# A helical minibinder against an acidic face of a septum formation-related protein

This site asks a binder to cover exposed hydrophobic side chains while accommodating the carboxylates around them, which are costly to strip of water without a polar partner. The target is a septum formation-related domain-containing protein from Actinomycetes, possibly a single domain of it, and the binder has 78 residues. All structures and binding effects here come from calculation, not experiment.

Target sequence: MSDGETNESAVVPCSEPHGYEVYHEFELADGEFPGSEAIQEEVLDKCVPEFGTFVGLAYEESSLDLTWYEPTQESWDSGNDRLVQCLVLDPAGDVEGSLEGAAR

Starting binder: PKLNPNTLIILLQFLKKLAETGDPEELQKTFSKLYPKFPDVFKEVLKEDGDFEIDDLSPEEFKEIIEKLIKYIKKILQ

The predicted pose of the binder on its target:
Amino acid sequence: MSDGETNESAVVPCSEPHGYEVYHEFELADGEFPGSEAIQEEVLDKCVPEFGTFVGLAYEESSLDLTWYEPTQESWDSGNDRLVQCLVLDPAGDVEGSLEGAAR
Amino acid sequence: PKLNPNTLIILLQFLKKLAETGDPEELQKTFSKLYPKFPDVFKEVLKEDGDFEIDDLSPEEFKEIIEKLIKYIKKILQ
């Protein structure tokens, strides 16, 4: 029960304005913490193509943007955290509803 | 309108992968899509080269510009 205070509060109901929407998730391979560059390569390989499927336009064609959540060294070691979450956002501001199929 | 660090990181990785492409049509197509998506980054790097047309660039010229962009983005991410 100890660690909820520092978690990001990015999750809100889709019916209200929100900053980020999770559109894909994947797990990093078990083993040694891979470091930032290796994670970034996996984001390019896995989040970017799935962006096109989710949004309906490829990342480079879209006015929308992409970011992600990744494990930290501590969550990797203590929490066995392997999860990368691909997030879509509108750089113009908060969005109501889903960006699935927005095609912009 | 200011790009956050993760946006720049994705652009950097995209440019690195694009630099490895051997297909000149894919280079031109993808560059033409990225240019309007990130106008401030591209303007900063390209202003030193003066006027040019994207359609007139050879594959070698695209790769040179891509390498300049990679260097610039790495510099601003520090």

The binder's first helix runs from a target strand (Asp65 to Trp68) across Tyr59 to a target helix bearing Gln40, Leu44, Asp45 and Val48. Its second helix faces the target's Glu60, Glu61 and the loop after them. Each mutant is built on, and compared with, the incumbent, meaning the best design so far. Substitutions are always in the binder.

## The first helix over the strand and Tyr59

Changing asparagine 6 to proline together with isoleucine 10 to valine is predicted to destabilize the complex severely. In the incumbent, Asn6 hydrogen-bonds to the target's Thr67 and rests against Trp68, while Ile10 lies among Val43, Tyr59, Leu66 and Trp68. The mutant yields no reliable binding arrangement, and this pairing alone cannot show which substitution is responsible.

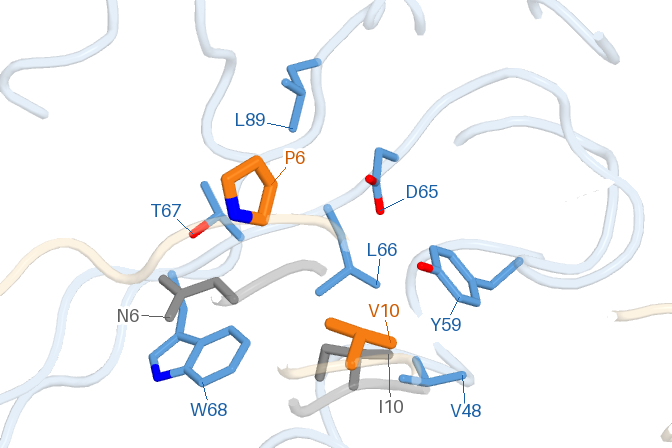
Asparagine 6 to proline and isoleucine 10 to valine near Tyr59, Thr67 and Trp68, with old side chains gray, new ones orange and target residues blue. Each close-up shows one of several predicted models, with close polar atoms joined by dashes; the description keeps to bonds found in a majority of the models.

Isoleucine 10 to valine by itself leaves the score essentially unchanged. The shorter side chain gives up the target's Val43 and Leu66 but still meets the rings of Tyr59 and Trp68, which seems sufficient. That casts suspicion on proline in the preceding mutant. The incumbent stays.

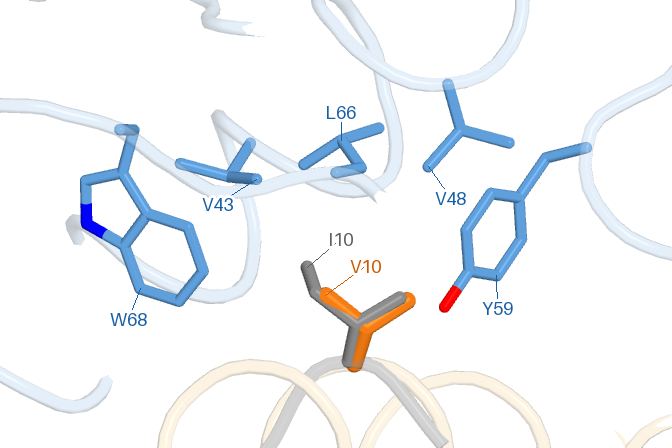
Isoleucine 10 to valine, with the target's Val43, Tyr59, Leu66 and Trp68.

## The second helix at Glu61 and the loop

With lysine 33 to serine, the modelled interface neither improves nor deteriorates, so lysine is retained. Serine forfeits the salt bridge to the target's Glu61 but still touches Glu60. An exposed ion pair competes with water, which may explain why its loss costs so little.

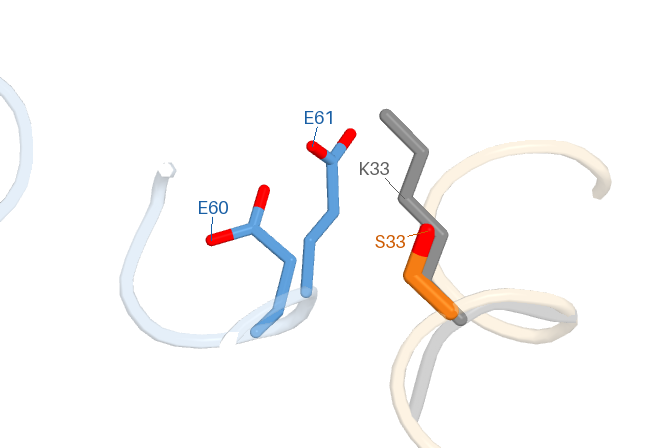
Lysine 33 to serine beside the target's Glu60 and Glu61.

Lysine 37 to leucine is computed to be highly unfavorable. Lys37 lies along the target's Tyr59 and Glu60 and hydrogen-bonds to the backbone of Tyr59, Ser62 and Leu64. Leucine has no side-chain donor for those carbonyls, a likely reason that the mutant finds no dependable placement on the target.

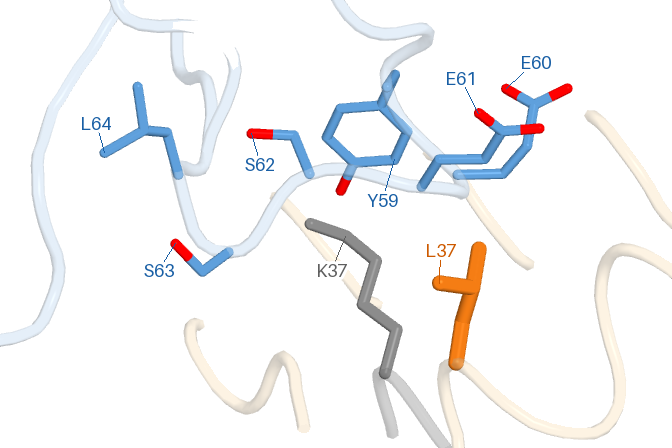
Lysine 37 to leucine, with the target's Tyr59, Ser62 and Leu64.

## The first helix from the strand to Asp45

The mutant with asparagine 6 to alanine is inferior by the score. Alanine touches the target's Thr67 but cannot hydrogen-bond to it through its side chain, and the contact with Trp68 disappears. The amide's polarity and reach both plausibly matter.

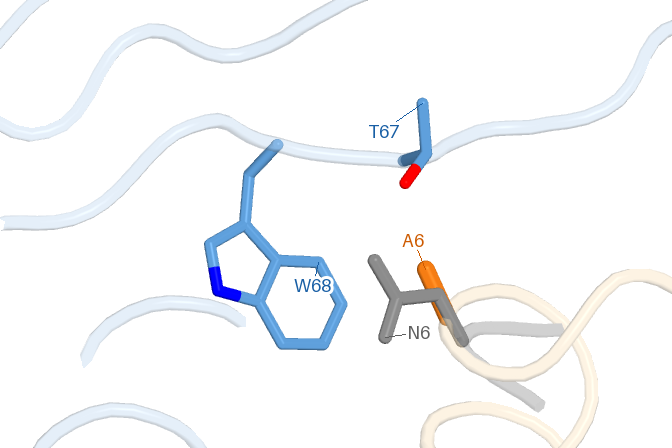
Asparagine 6 to alanine next to the target's Thr67 and Trp68.

On changing threonine 7 to aspartate, the modelled interface deteriorates. Thr7 hydrogen-bonds to the target's Asp65, whereas Asp7 brings a negative charge close to that carboxylate. Repulsion probably outweighs its new hydrogen bond to Tyr59 and the closer contact of the binder's Asn6 with Thr67.

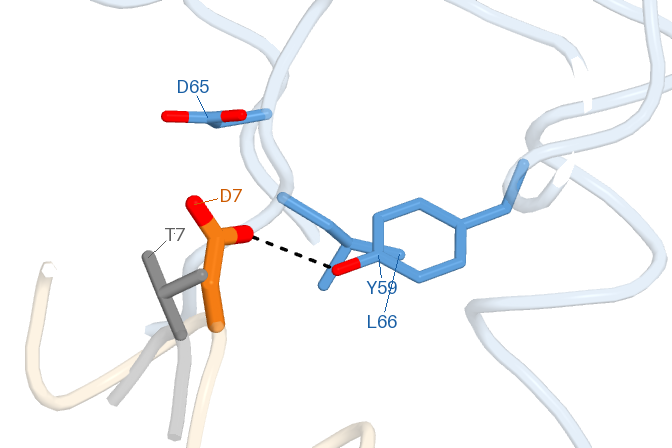
Threonine 7 to aspartate, with the target's Tyr59 and Asp65.

Glutamine 13 to tyrosine is predicted to stabilize the complex, and this mutant becomes the incumbent. Gln13 hydrogen-bonds to the target's Gln40 and touches Leu44. Tyrosine lies against Leu44 and Asp45 and hydrogen-bonds to Asp45 instead. A ring tipped with a hydroxyl seems well suited to a leucine beside a carboxylate. The binder also resettles: its Ile10 reaches Leu44, Phe14 and Lys17 leave that residue, and Thr7 eases away from Asp65.

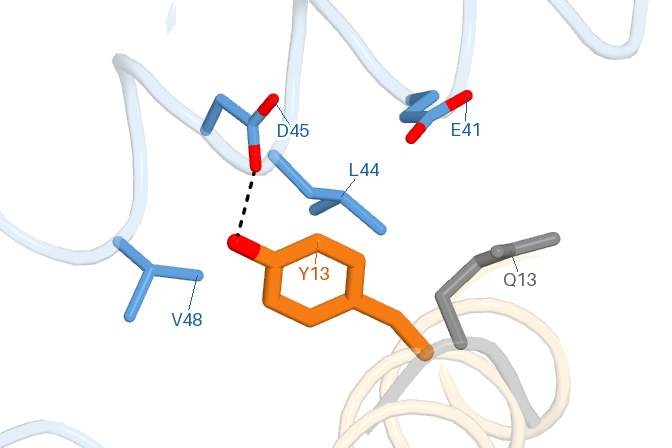
Glutamine 13 to tyrosine near the target's Leu44, Asp45 and Val48, with the old binder superimposed on the new pose.

## The loop, the strand and the periphery

Lysine 37 to glutamine is computed to be neutral and is not adopted. Glutamine trades lysine's backbone hydrogen bonds for one to the backbone of the target's Glu60, and the binder's Phe38 loses touch with Tyr59. Meanwhile the binder's Lys2 moves in to bond with the backbone of Tyr59 and Ser62. This replacement donor may be masking the cost of the substitution.

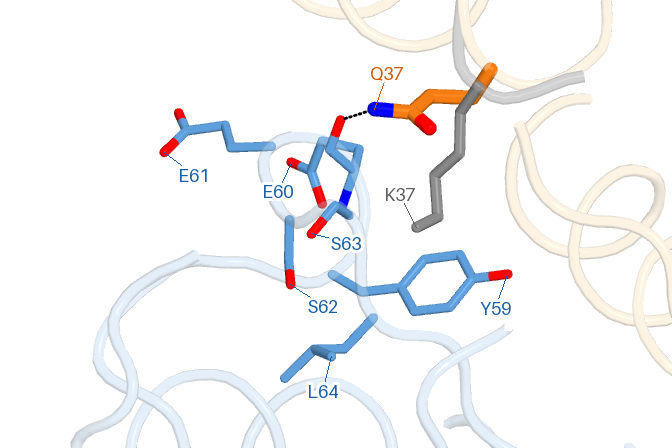
Lysine 37 to glutamine beside the target's Tyr59, Glu60, Ser62 and Leu64.

Combining threonine 7 to valine with isoleucine 10 to valine gives a mutant level with the incumbent, which stays. Thr7 only grazes the target's Asp65 in this background, as does the similarly shaped valine. The binder repositions, and Val10 keeps Tyr59 while losing Leu44, Leu66 and Trp68. The contacts do not explain why that loss is tolerated.

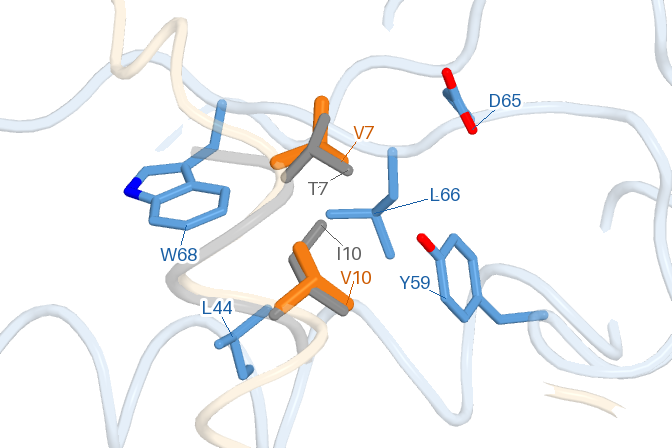
Threonine 7 to valine and isoleucine 10 to valine, with the target's Leu44, Tyr59, Asp65, Leu66 and Trp68.

Glutamate 44 to asparagine, in the binder's third helix, makes no appreciable difference to the score and is not kept. Neither side chain has a lasting contact with the target, so the lost charge is probably too remote to matter.

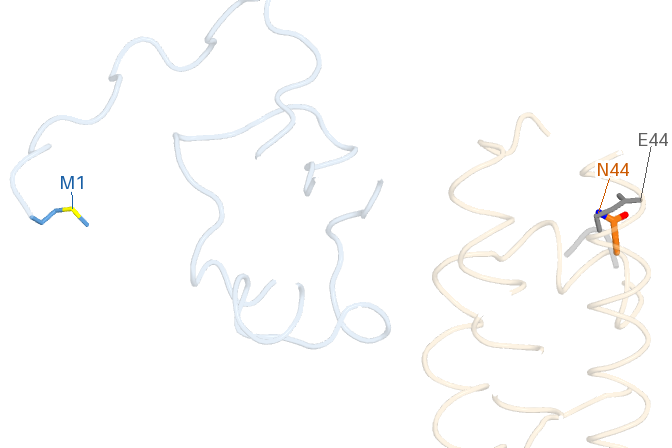
Glutamate 44 to asparagine, shown with the target's Met1.

For lysine 33 to arginine, the predicted stability of the complex holds steady. Arginine reproduces lysine's contacts with the target's Glu60 and Glu61, including the salt bridge to Glu61. Its broader cationic group apparently adds nothing, and lysine remains.

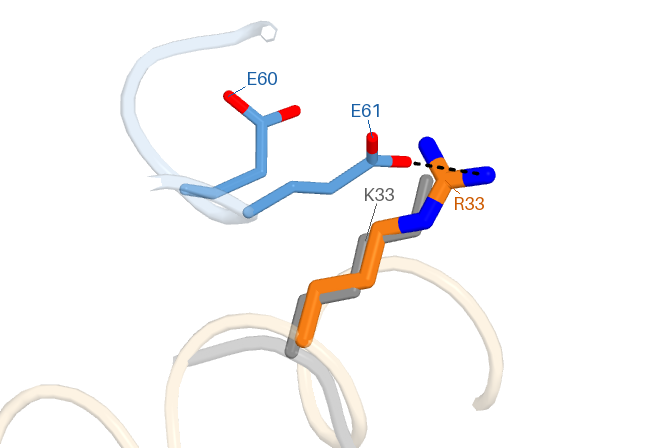
Lysine 33 to arginine facing the target's Glu60 and Glu61.

## The hydrophobic center and its polar borders

The mutant with phenylalanine 14 to isoleucine is superior by the score and takes over as incumbent. Phe14 spans the target's Val48, Tyr59 and Glu60, while isoleucine settles on Tyr59. The binder's Tyr13 now reaches Val48, and its Leu34 meets Glu60. The smaller side chain may be giving its neighbors room to fit more closely.

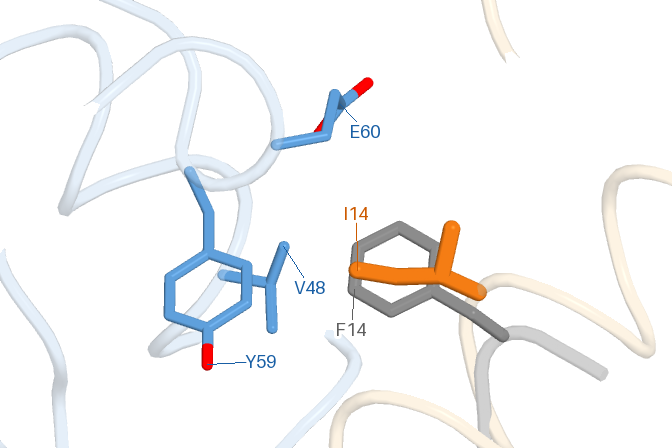
Phenylalanine 14 to isoleucine among the target's Val48, Tyr59 and Glu60.

Threonine 7 to serine is computed to be unfavorable. Both side chains hydrogen-bond to the target's Asp65, yet the binder's Ile9 loses contact with Trp68. Given that valine is tolerated in the earlier pairing, a compact branched shape may matter more here than the hydroxyl, perhaps by helping to seat the helix.

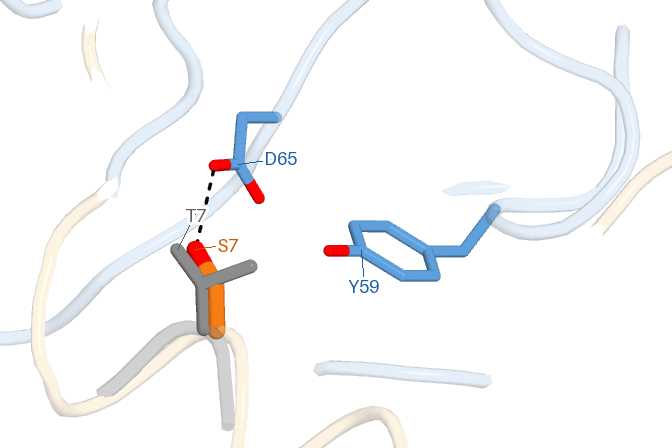
Threonine 7 to serine near the target's Tyr59 and Asp65.

Applied to the present incumbent, asparagine 6 to proline with isoleucine 10 to valine is predicted to destabilize the complex. The binder sits differently, its Leu3 touching the target's Tyr20. Pro6 holds neither Thr67 nor Trp68, and Val10 keeps Tyr59 and Leu66 but releases Leu44 and Trp68. The earlier single substitutions make the loss of Asn6 the likelier cause, though neither change is isolated in this background.

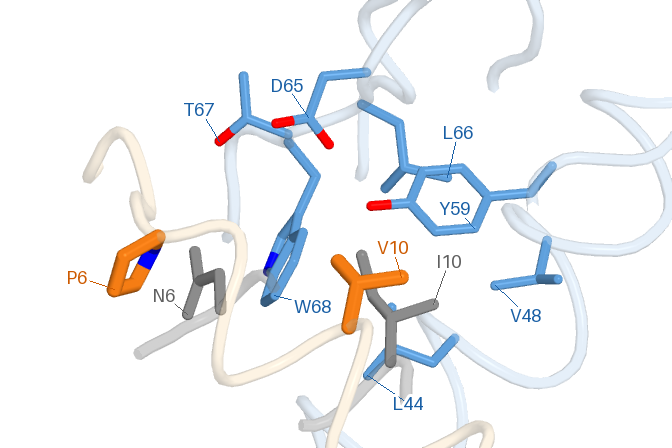
Asparagine 6 to proline and isoleucine 10 to valine, with the target's Tyr59, Leu66, Thr67 and Trp68.

With threonine 7 to tyrosine, the modelled interface deteriorates sharply. The hydrogen bond to the target's Asp65 goes, and tyrosine finds no stable partner. The binder is displaced, its Asn6 leaving Thr67 and Trp68 while its Lys2 meets Glu70 and Thr72. The ring is probably too large to fit against the strand.

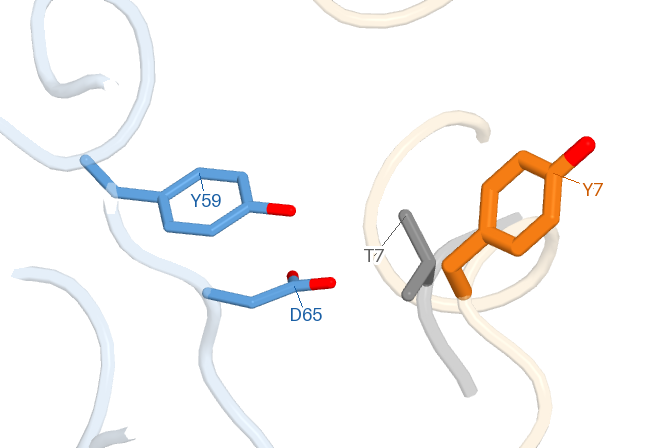
Threonine 7 to tyrosine, with the target's Tyr59 and Asp65.

## The two helices around Tyr59 and Glu60

Lysine 37 to serine is far inferior by the score. Serine merely brushes the target's Glu60 and makes none of lysine's backbone hydrogen bonds. As the binder moves, its Lys2 meets Asp65, its Asn4 bonds to the backbone of Leu66, and its Ile9 leaves Trp68. Serine seems too short for the loop's carbonyls, and here no other donor takes over.

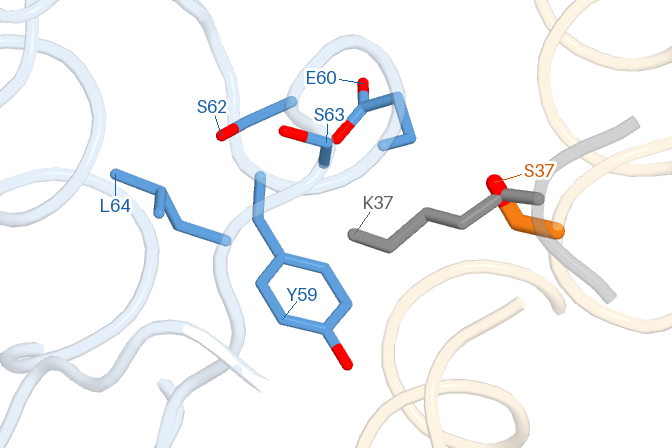
Lysine 37 to serine beside the target's Tyr59, Glu60, Ser62 and Leu64.

When isoleucine 10 to valine is paired with lysine 33 to serine, the modelled interface improves, and both are carried forward. Val10 retains the target's Tyr59 and Leu66 while giving up Leu44 and Trp68. Ser33 stays against Glu60 and Glu61, and the binder's Lys29 takes over the salt bridge to Glu61. Each substitution alone is neutral in the starting design, so neither can be credited separately. The gain may depend on their combination or on Tyr13 and Ile14.

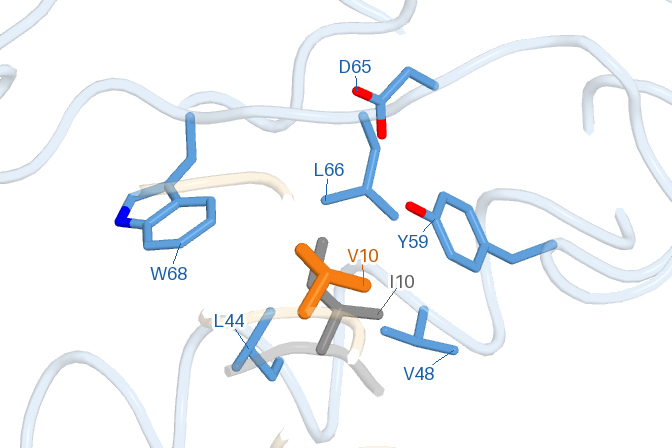
Isoleucine 10 to valine, with the target's Leu44, Tyr59, Leu66 and Trp68.

## What the target wants from a binder

The best design overall carries Val10, Tyr13, Ile14 and Ser33. It is far superior to the start by the score, and its interface is predicted with confidence.

Final binder: PKLNPNTLIVLLYILKKLAETGDPEELQKTFSSLYPKFPDVFKEVLKEDGDFEIDDLSPEEFKEIIEKLIKYIKKILQ

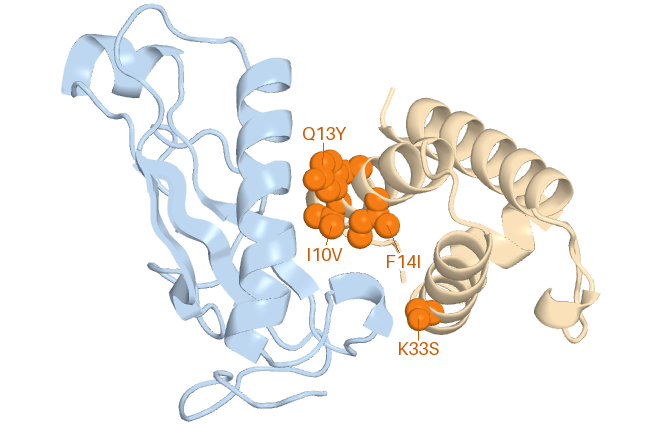
The whole final complex, with the target pale blue, the binder pale orange and side chains that differ from the start as orange spheres.

At the center, the predictions favor moderately sized, branched hydrocarbon side chains at binder positions 10 and 14 over the target's Tyr59. They favor tyrosine at 13, covering the target's Leu44 and Val48 while hydrogen-bonding to Asp45. The binder's Ile9, Lys17, Leu34 and Phe38 add contacts, but their importance is untested.

Along the target's strand, they favor Asn6 for Thr67 and Trp68, and a small branched residue such as Thr7 beside Asp65. Alanine and probably proline are best avoided at 6, as are aspartate, serine and tyrosine at 7.

At the target's loop, they favor a long hydrogen-bond donor for the backbone of Tyr59, Ser62 and Leu64. The binder's Lys37 supplies it, and glutamine is tolerated in a model where Lys2 steps in, but leucine and serine carry large predicted penalties. Position 33 accepts lysine, arginine or serine, so on this acidic face the predictions put more weight on satisfying the loop's backbone than on keeping that position's salt bridge.